The target is a DUF946 domain-containing protein from Pseudonocardiaceae.

Target sequence: MSEIQEVRPVEHADLGGEPTLLVGTTSTFKWVWSDSESGSRRDVTIWRPQPTDGYQLVGDYAQGNYNKHPNATAITVKSVNDGNSPHPILMAPQRYVQIWKDKGSRGKHNGAIWFPEPPDGYVSLGYVATKGFSAPKNLNYACIRRDWAREAGVGPSVWSDAKSGADEAVTAYPIIGVSAAFVAQGNYDKWVGTAWQLNLQSAHEPELG

Starting antibody Fv, with heavy (HC) and light (LC) chains each numbered sequentially: VH: EVQLVESGGGLIQPGGSLRLSCAASGFTISLHNTSWVRQAPGKGLEWVSVIKRSGDIHYADSVKGRFTISRDNSKNTLYLQMSSLRAEDTAVYYCARLKNSQLLYWGQGTMVTVSS VL: DIQMTQSPFTLSASVGDRVTITCRASQSIDSELNWYQQKPGKAPKLLIYAATVLESGVPSRFSGSESGTDFTLTISSLQPEDFATYYCQQDHDYPWTFGQGTKVEIK

Predicted starting complex, target first:
């Protein structure tokens, strides 16, 4: 039996504490979607990281195979001392923009890929997927305030839907520096967008330019 | 910027034929799904046809066998060849570029009138 | 074919009013429902796709909702530029079909 101590919140537990960002990880995932039986040249399974302890999602994991046991570690985030900030470090996306749906593919499962569009002054790290074509609901996704983020590169594509029969094209790329997160674009070309990673030294740089 | 410009509308007698053109700029027509949508005067919108980047084509039942959608990739132009025209084909014809099956970018339309 | 039944056909409203337009699909369409706005003499403009997702640049006073085969477009506080005709459209199955339209007029 796990020992769960009831901890009364310490009044002013954040004495002298400035708003800050904590980075967590999880290796617990739920299956979201796969391109199985599509006939595409490459394989993907998309998994949803399952944060605990008040940590929030920053992207789904695109696994370049159909293994049923993902062997990955996803980044998660949590802010502290930030509840009364007019501009908190973490905010929900203002909406989800559909980058791609697998409509027209021969794949076994309907699915879509979404960009979590951040509010002004924030960025999103990883993209998310859905089973079906409806926008994501209740993800507890966190967009990162711009001063806690910096640009990231992307690695070689992990997947594309080439030869799937889908109406639209998509390619997914892993984000360098954000474990188990990806970005996607609606073509088969080299990545041309902007990807983001955490800037964990922001607390030591109080004025940025 | 994405632009679509329809042309080729006009007055035609029932049973006649007409070809509409839609000149595309700001994107390569062969890489996208494109569609025709029409609107009779004072009436609602009616989807007519789509050609997908794969080359797959679909038509509304009301125009099957009479209308042919096509594109000329070298001219970056979408076409609608209409034949056996009827009075109920009288409409403004729009071309559109799709994004994930949504009709996102529209032209200004060209008027086709089918009348004796 | 999937029929889209839209109501009302005409709606009179004042600036500042909350406006609700409904659309019913004749079968399940897996959220593949779009809303368009059209002003006289102009091409339609996409407002909402996937039943609930606001297109880029569309004001936040517009929203979409769904329940089963019933879909709703809401304008939370009508503005002068919102007097127009609104159409729902399914892109679930061919042929793609539109509702008959709802004209929103000045009261």
């Amino acid at each position: 039996m796990s020992e769960i101590q009831e901890v009364r919140p310490v009044e002013h537990a954040d004495l002298g504490g400035e708003p800050t960002l904590l980075v967590g990880t999880t290796s617990t995932f739920k299956w979201v979607w796969s391109d199985s039986e599509s006939g595409s040249r490459r394989d993907v399974t998309i998994w949803r990281p399952q944060p605990t302890d008040g940590y929030q999602l920053v992207g789904d994991y695109a696994q370049g195979n159909y293994n049923k046991h993902p062997n990955a570690t996803a980044i998660t985030v949590k802010s502290v001392n930030d509840g009364n900030s007019p501009h908190p470090i973490l905010m929900a996306p203002q909406r989800y923009v559909q980058i791609w749906k697998d409509k027209g593919s021969r794949g076994k499962h309907n699915g879509a890929i979404w960009f979590p569009e951040p509010p002004d002054g924030y960025v999103s790290l990883g993209y998310v997927a859905t089973k079906g074509f409806s926008a994501p609901k209740n993800l507890n996704y966190a967009c990162i305030r711009r001063d806690w983020a910096r640009e990231a590169g992307v690695g070689p594509s992990v997947w594309s839907d080439a030869k799937s029969g889908a109406d639209e094209a998509v390619t997914a790329y892993p984000i360098i520096g954000v474990s188990a997160a990806f970005v996607a674009q609606g073509n088969y070309d080299k990545w041309v967008g902007t990807a983001w990673q955490l800037n964990l030294q922001s607390a030591h740089e109080p004025e940025l330019g | 910027e994405v632009q679509l410009v329809e042309s080729g509308g006009g007055l035609i007698q029932p049973g006649g034929s007409l070809r509409l053109s839609c000149a595309a700029s700001g994107f390569t027509i062969s890489l996208h799904n494109t569609s025709w949508v029409r609107q009779a005067p004072g009436k609602g919108l009616e989807w007519v046809s789509v050609i997908k980047r794969s080359g797959d084509i679909h038509y509304a039942d009301s125009v099957k066998g009479r209308f042919t959608i096509s594109r000329d990739n070298s001219k970056n132009t979408l076409y609608l060849q209409m034949s056996s025209l009827r009075a109920e084909d009288t409409a403004v014809y729009y071309c559109a570029r799709l994004k994930n099956s949504q009709l996102l970018y529209w032209g200004q339309g060209t008027m086709v009138t089918v009348s004796s | 074919d999937i029929q889209m039944t839209q109501s009302p056909f005409t709606l009179s409203a004042s600036v500042g009013d909350r406006v609700t337009i409904t659309c019913r699909a004749s079968q399940s369409i897996d959220s593949e429902l779009n809303w368009y706005q059209q002003k006289p003499g102009k091409a339609p403009k996409l407002l909402i796709y996937a039943a609930t997702v606001l297109e880029s640049g569309v004001p936040s006073r517009f929203s979409g909702s769904e329940s089963g085969t019933d879909f709703t477009l809401t304008i939370s506080s009508l503005q002068p530029e919102d007097f127009a005709t609104y159409y729902c459209q399914q892109d679930h199955d061919y042929p793609w079909t539109f509702g008959q339209g709802t004209k929103v007029e000045i009261k």

Every structure here is computed rather than measured, as is every verdict on whether a change strengthens, weakens or maintains binding.

Q: LC E32, in CDR-L1, forms salt bridges with target K101 and K103 and rests against target K103 and F133. What happens when we change E to M at position 32?

A: The change is predicted to impair binding severely, and no reliable model of the complex emerges. Methionine is long enough to offer some packing but has no charge, so it probably leaves both lysines short of an acidic partner.

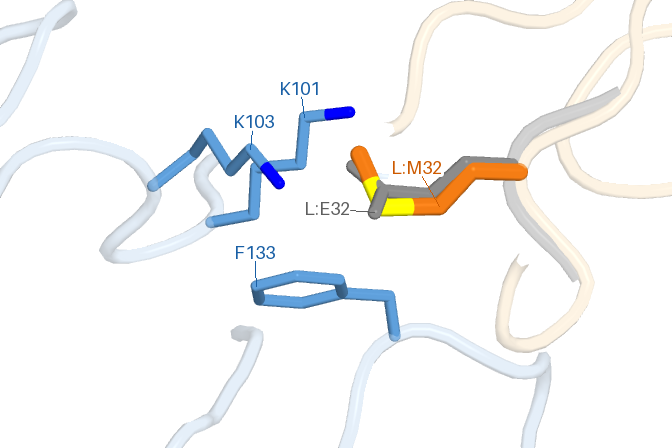
LC E to M at position 32, overlaid on the parent pose near target K101, K103 and F133, with the old side chain gray, the new one orange and target residues blue. Each close-up shows one of several predicted models, with close polar atoms joined by dashes; a bond that most other predictions lack is treated as absent in the text.

Q: LC S31 lies against target S134 and hydrogen-bonds to it, while LC L54 bonds to target R95 through its own backbone. How does a mutant fare with S to G at position 31 and L to I at position 54?

A: It ranks far lower, and its placement on the target is uncertain. Glycine removes a hydroxyl and loosens the loop, while the branched isoleucine could shift the backbone that meets target R95. Either change, or both, might be responsible.

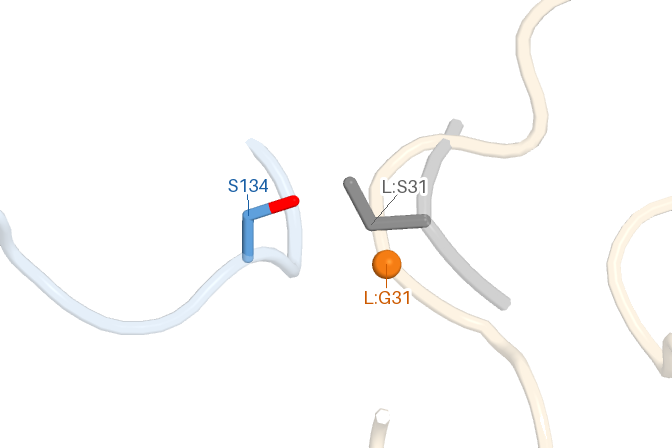
LC S to G at position 31, with target S134.

Q: In CDR-H2, HC R53 hydrogen-bonds to the backbone of target D167 and E168 and lies along target E168 and A169. Suppose we change R to E at position 53?

A: Predicted binding is greatly reduced, with no dependable pose. Arginine can donate several hydrogen bonds to backbone carbonyls, which a carboxylate cannot. Glutamate also brings negative charge to an already acidic loop, so repulsion is likely.

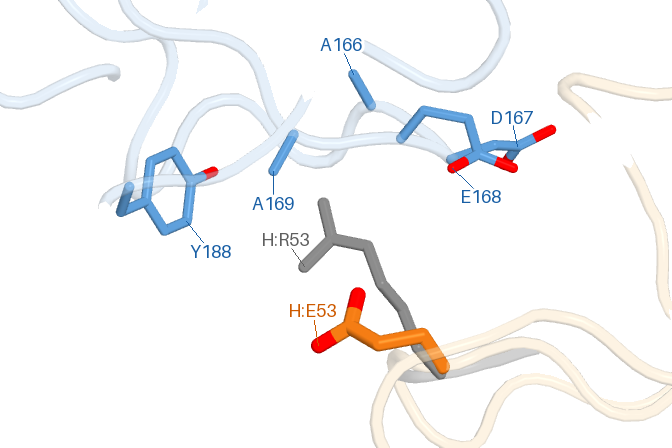
HC R to E at position 53, overlaid on the parent pose beside target A166 to A169 and Y188.

Q: What about S to Y at LC position 31, on its own, replacing the serine that touches and bonds to target S134?

A: This mutant comes out far behind in the prediction, and the complex cannot be modelled with confidence. Tyrosine keeps a hydroxyl but holds it at the end of a large ring. It plausibly crowds the target loop and cannot reproduce the serine's short-range bond.

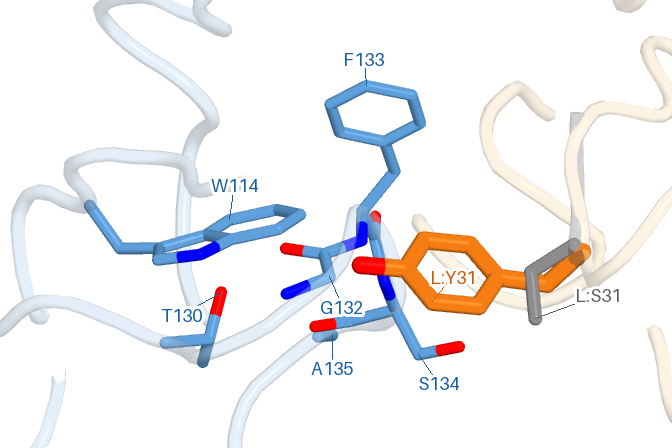
LC S to Y at position 31, overlaid on the parent pose among target W114, T130 and G132 to A135.

Q: HC K99, in CDR-H3, only grazes target V97, Q98 and E168. What does K to F at position 99 do?

A: It is predicted to improve binding, and this mutant becomes the parent sequence. The new ring packs against target I99, although HC K52 loses its packing against target D167. The likely benefit is that a flexible, little-used lysine gives way to a rigid nonpolar surface beside a hydrophobic target residue.

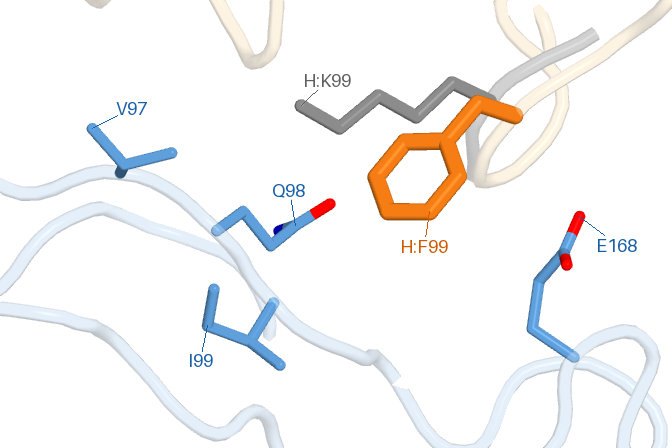
HC K to F at position 99, with target V97, Q98, I99 and E168.

Q: In this parent sequence, HC R53 bonds to the backbone of target A166 as well as D167 and E168, and still lies along target E168 and A169. What follows from R to D at position 53?

A: The change is predicted to be very harmful, leaving no credible pose. Like glutamate, aspartate presumably repels the acidic loop and cannot donate bonds to its backbone, and it has even less reach.

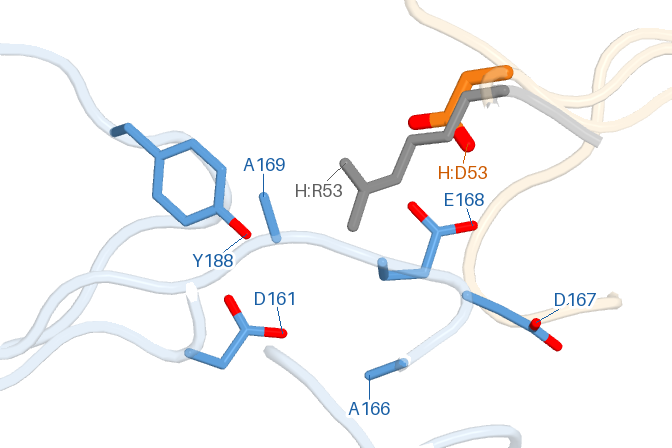
HC R to D at position 53, with target D161, A166 to A169 and Y188.

Q: And R to W at HC position 53, where the arginine both packs against that loop and bonds to its backbone?

A: Again the mutant ranks far lower, with no settled position on the target. Tryptophan has a broad face and one hydrogen-bond donor but no charge. Avoiding an acid therefore seems insufficient: the site appears to need arginine's shape, charge or multiple donors.

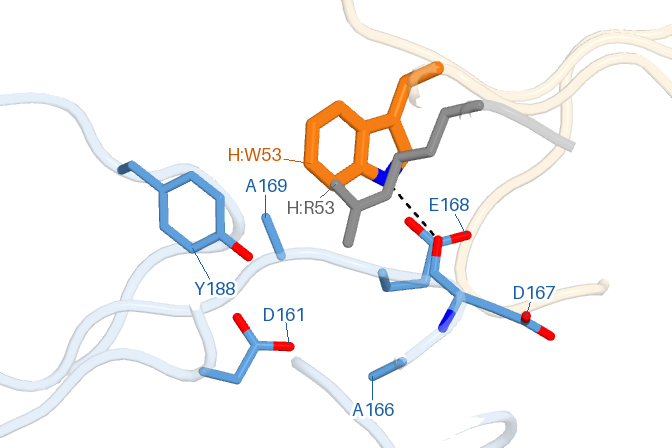
HC R to W at position 53, with target D161, A166 to A169 and Y188.

Q: Take R to K at HC position 53, the same loop-binding arginine, together with E to K at LC position 55, whose glutamate just brushes target R95. How does the pair do?

A: Predicted binding is sharply reduced, and the model finds no convincing pose. Lysine keeps the charge at HC position 53 but lacks the flat guanidinium group that can span several carbonyls. The LC lysine, meanwhile, could repel target R95. Because the changes come together, we cannot say how lysine alone would do at either site.

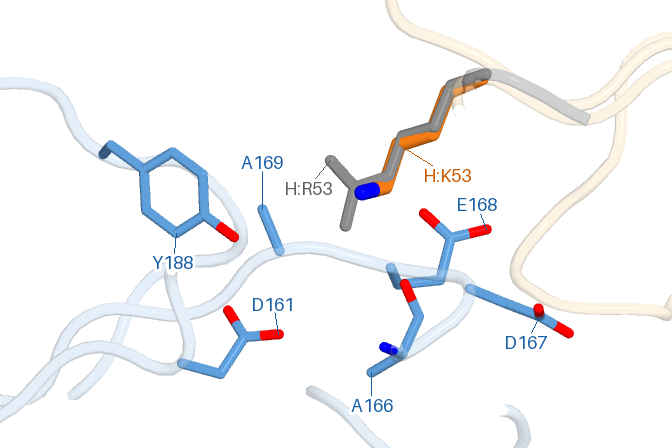
HC R to K at position 53, overlaid on the parent pose near target D161, A166 to A169 and Y188.

Q: HC N33, in CDR-H1, now makes only faint contact with target D167 and E168, and LC S31 still bonds to and rests on target S134. What if we change N to K at HC position 33 and S to N at LC position 31?

A: The pair is predicted to impair binding badly, and no trustworthy complex results. Lysine complements the nearby acids in charge but may be too long, or too close to HC K52 and R53. Asparagine may fit target S134 less well than serine. Their separate effects are unknown.

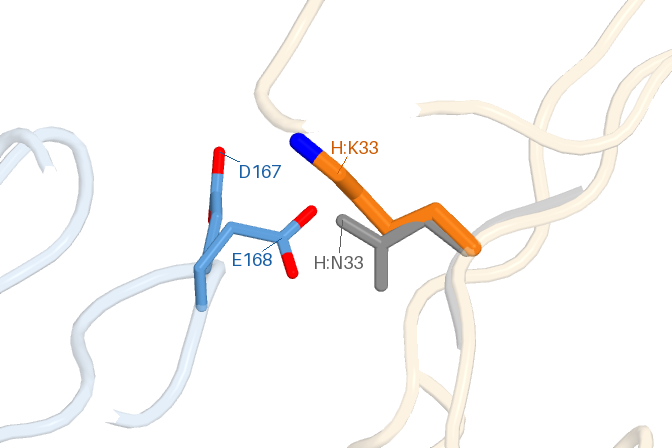
HC N to K at position 33, overlaid on the parent pose next to target D167 and E168.

Q: HC Q102 skims target Q98, and LC L33 has no consistent contact with the target. What comes of Q to R at HC position 102 with L to F at LC position 33?

A: This mutant comes out ahead in the prediction and is the new parent sequence. The arginine still only skims target Q98, and the phenylalanine has no lasting target contact. Elsewhere, HC N100 gains a hydrogen bond to the backbone of target K101, while LC D91 loses its salt bridge to that lysine. A small adjustment of the loops is possible, but the contacts do not clearly explain the gain or single out either change.

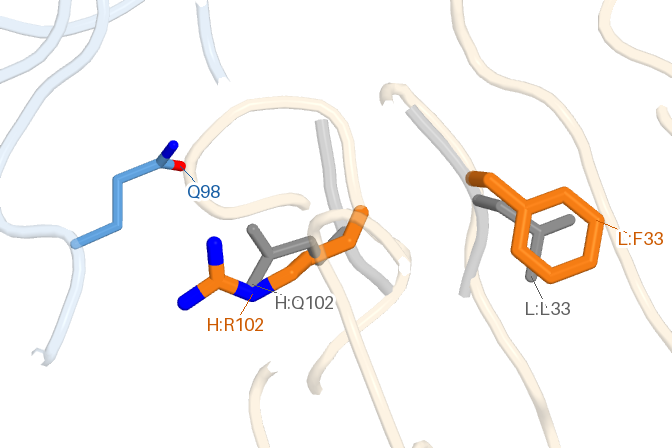
HC Q to R at position 102 and LC L to F at position 33, with target Q98.

Q: HC S101 lightly touches target K101, K103 and D167, and LC S56 lightly touches target R95. What is the effect of S to V at HC position 101 plus S to Q at LC position 56?

A: The mutant falls far behind in the prediction, with its pose unresolved. Valine puts a branched, nonpolar group among charged residues and may disturb the neighbouring HC N100. That is a plausible cause, though the larger glutamine could also contribute.

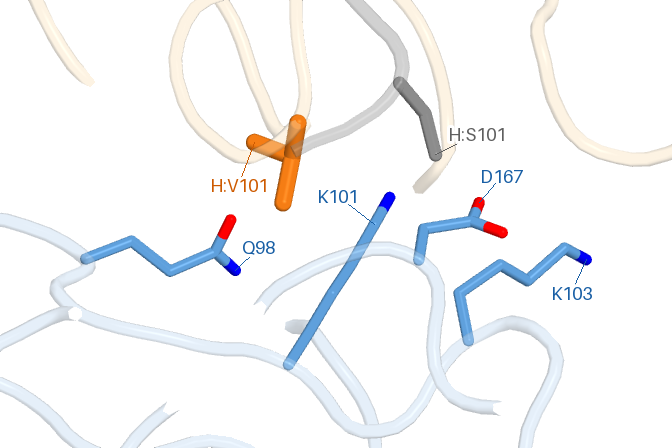
HC S to V at position 101, overlaid on the parent pose with target Q98, K101, K103 and D167.

Q: HC D56, in CDR-H2, makes no regular contact with the target. How does D to T at position 56 turn out?

A: It ranks lower, so the parent sequence stands. Threonine has no regular contact either, leaving the loss unexplained at the interface. Perhaps aspartate helps shape the loop that presents HC K52 and R53.

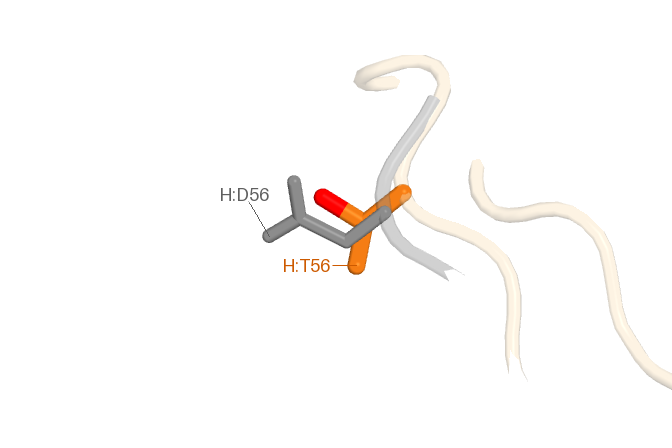
HC D to T at position 56, with no target residue near enough to draw.

Q: In the current parent sequence, HC F99 packs against target E168. What do you expect from F to N at position 99?

A: Predicted binding is much reduced, and no pose is well supported. Both phenylalanine and the original lysine allow a modelled complex, which suggests that this position needs a sizeable nonpolar portion. Short, polar asparagine offers little of that.

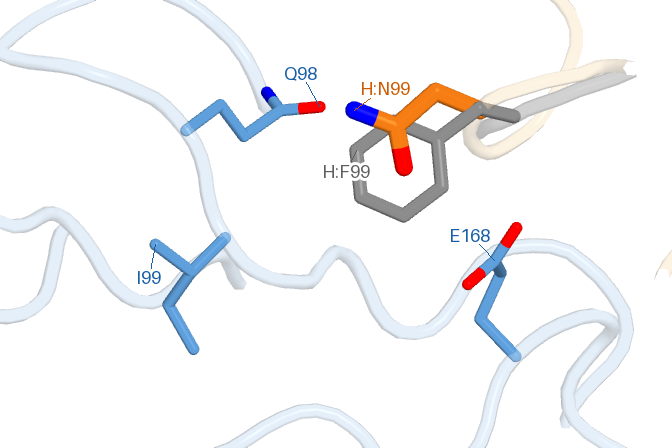
HC F to N at position 99, with target Q98, I99 and E168.

Q: LC W96, in CDR-L3, has no persistent contact with the target. What happens with W to Y at position 96?

A: The change is predicted to be helpful and is kept. Tyrosine makes no persistent contact either, but its surroundings shift. HC N33 gains a hydrogen bond to target D167, HC R53 a salt bridge to target D161, and HC R102 a hydrogen bond to target Q98, while LC V53 stops packing against target W114. This position typically lies where the two antibody chains meet, so the smaller ring may let the HC loops settle more favorably.

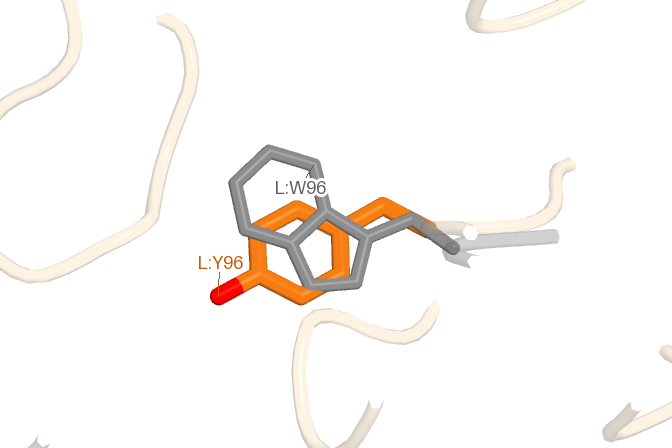
LC W to Y at position 96, with no target residue near enough to draw.

That mutant is the best overall, ranking far higher than the starting design and with a confidently predicted interface. It carries K to F at position 99 and Q to R at position 102 in the HC, and L to F at position 33 and W to Y at position 96 in the LC.

Final sequence: VH: EVQLVESGGGLIQPGGSLRLSCAASGFTISLHNTSWVRQAPGKGLEWVSVIKRSGDIHYADSVKGRFTISRDNSKNTLYLQMSSLRAEDTAVYYCARLFNSRLLYWGQGTMVTVSS VL: DIQMTQSPFTLSASVGDRVTITCRASQSIDSEFNWYQQKPGKAPKLLIYAATVLESGVPSRFSGSESGTDFTLTISSLQPEDFATYYCQQDHDYPYTFGQGTKVEIK

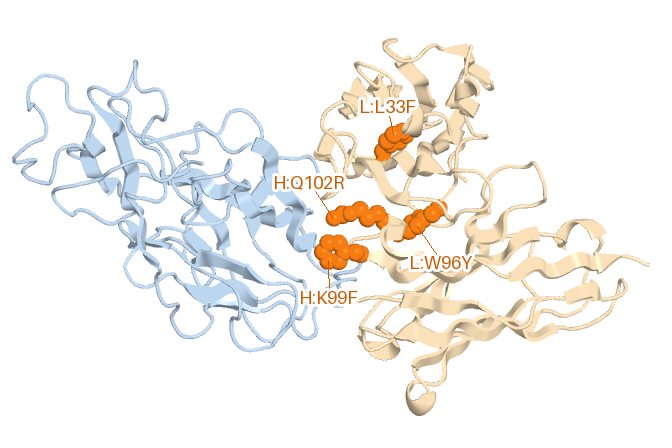
The whole final complex, with the target pale blue, the binder pale orange and side chains that differ from the start as orange spheres.

So what does this target want from a binder? The predictions favor matching two oppositely charged patches. On the acidic side, they favor arginine at HC position 53, reaching target D161 and the backbone of target A166 to E168, with HC K52 and N33 engaging target D167. On the basic side, they favor glutamate at LC position 32 for target K101 and K103, joined by LC D91, whose salt bridge to target K101 is back in the final model. Next door, the small hydroxyl side chain of LC S31 suits target S134.

Between the patches, the preferred CDR-H3 has an aromatic ring at HC position 99, followed by the polar HC N100, S101 and R102, which bond to target Q98, K101 and E168. LC Y49 and the backbones of LC L54 and H92 add bonds to target Q98, R95 and K103 respectively. Behind the interface, tyrosine is favored over tryptophan at LC position 96, and aspartate over threonine at HC position 56. The predictions argue against acids or tryptophan at HC position 53, losing the charge at LC position 32, a bulky ring at LC position 31, and a short polar side chain at HC position 99.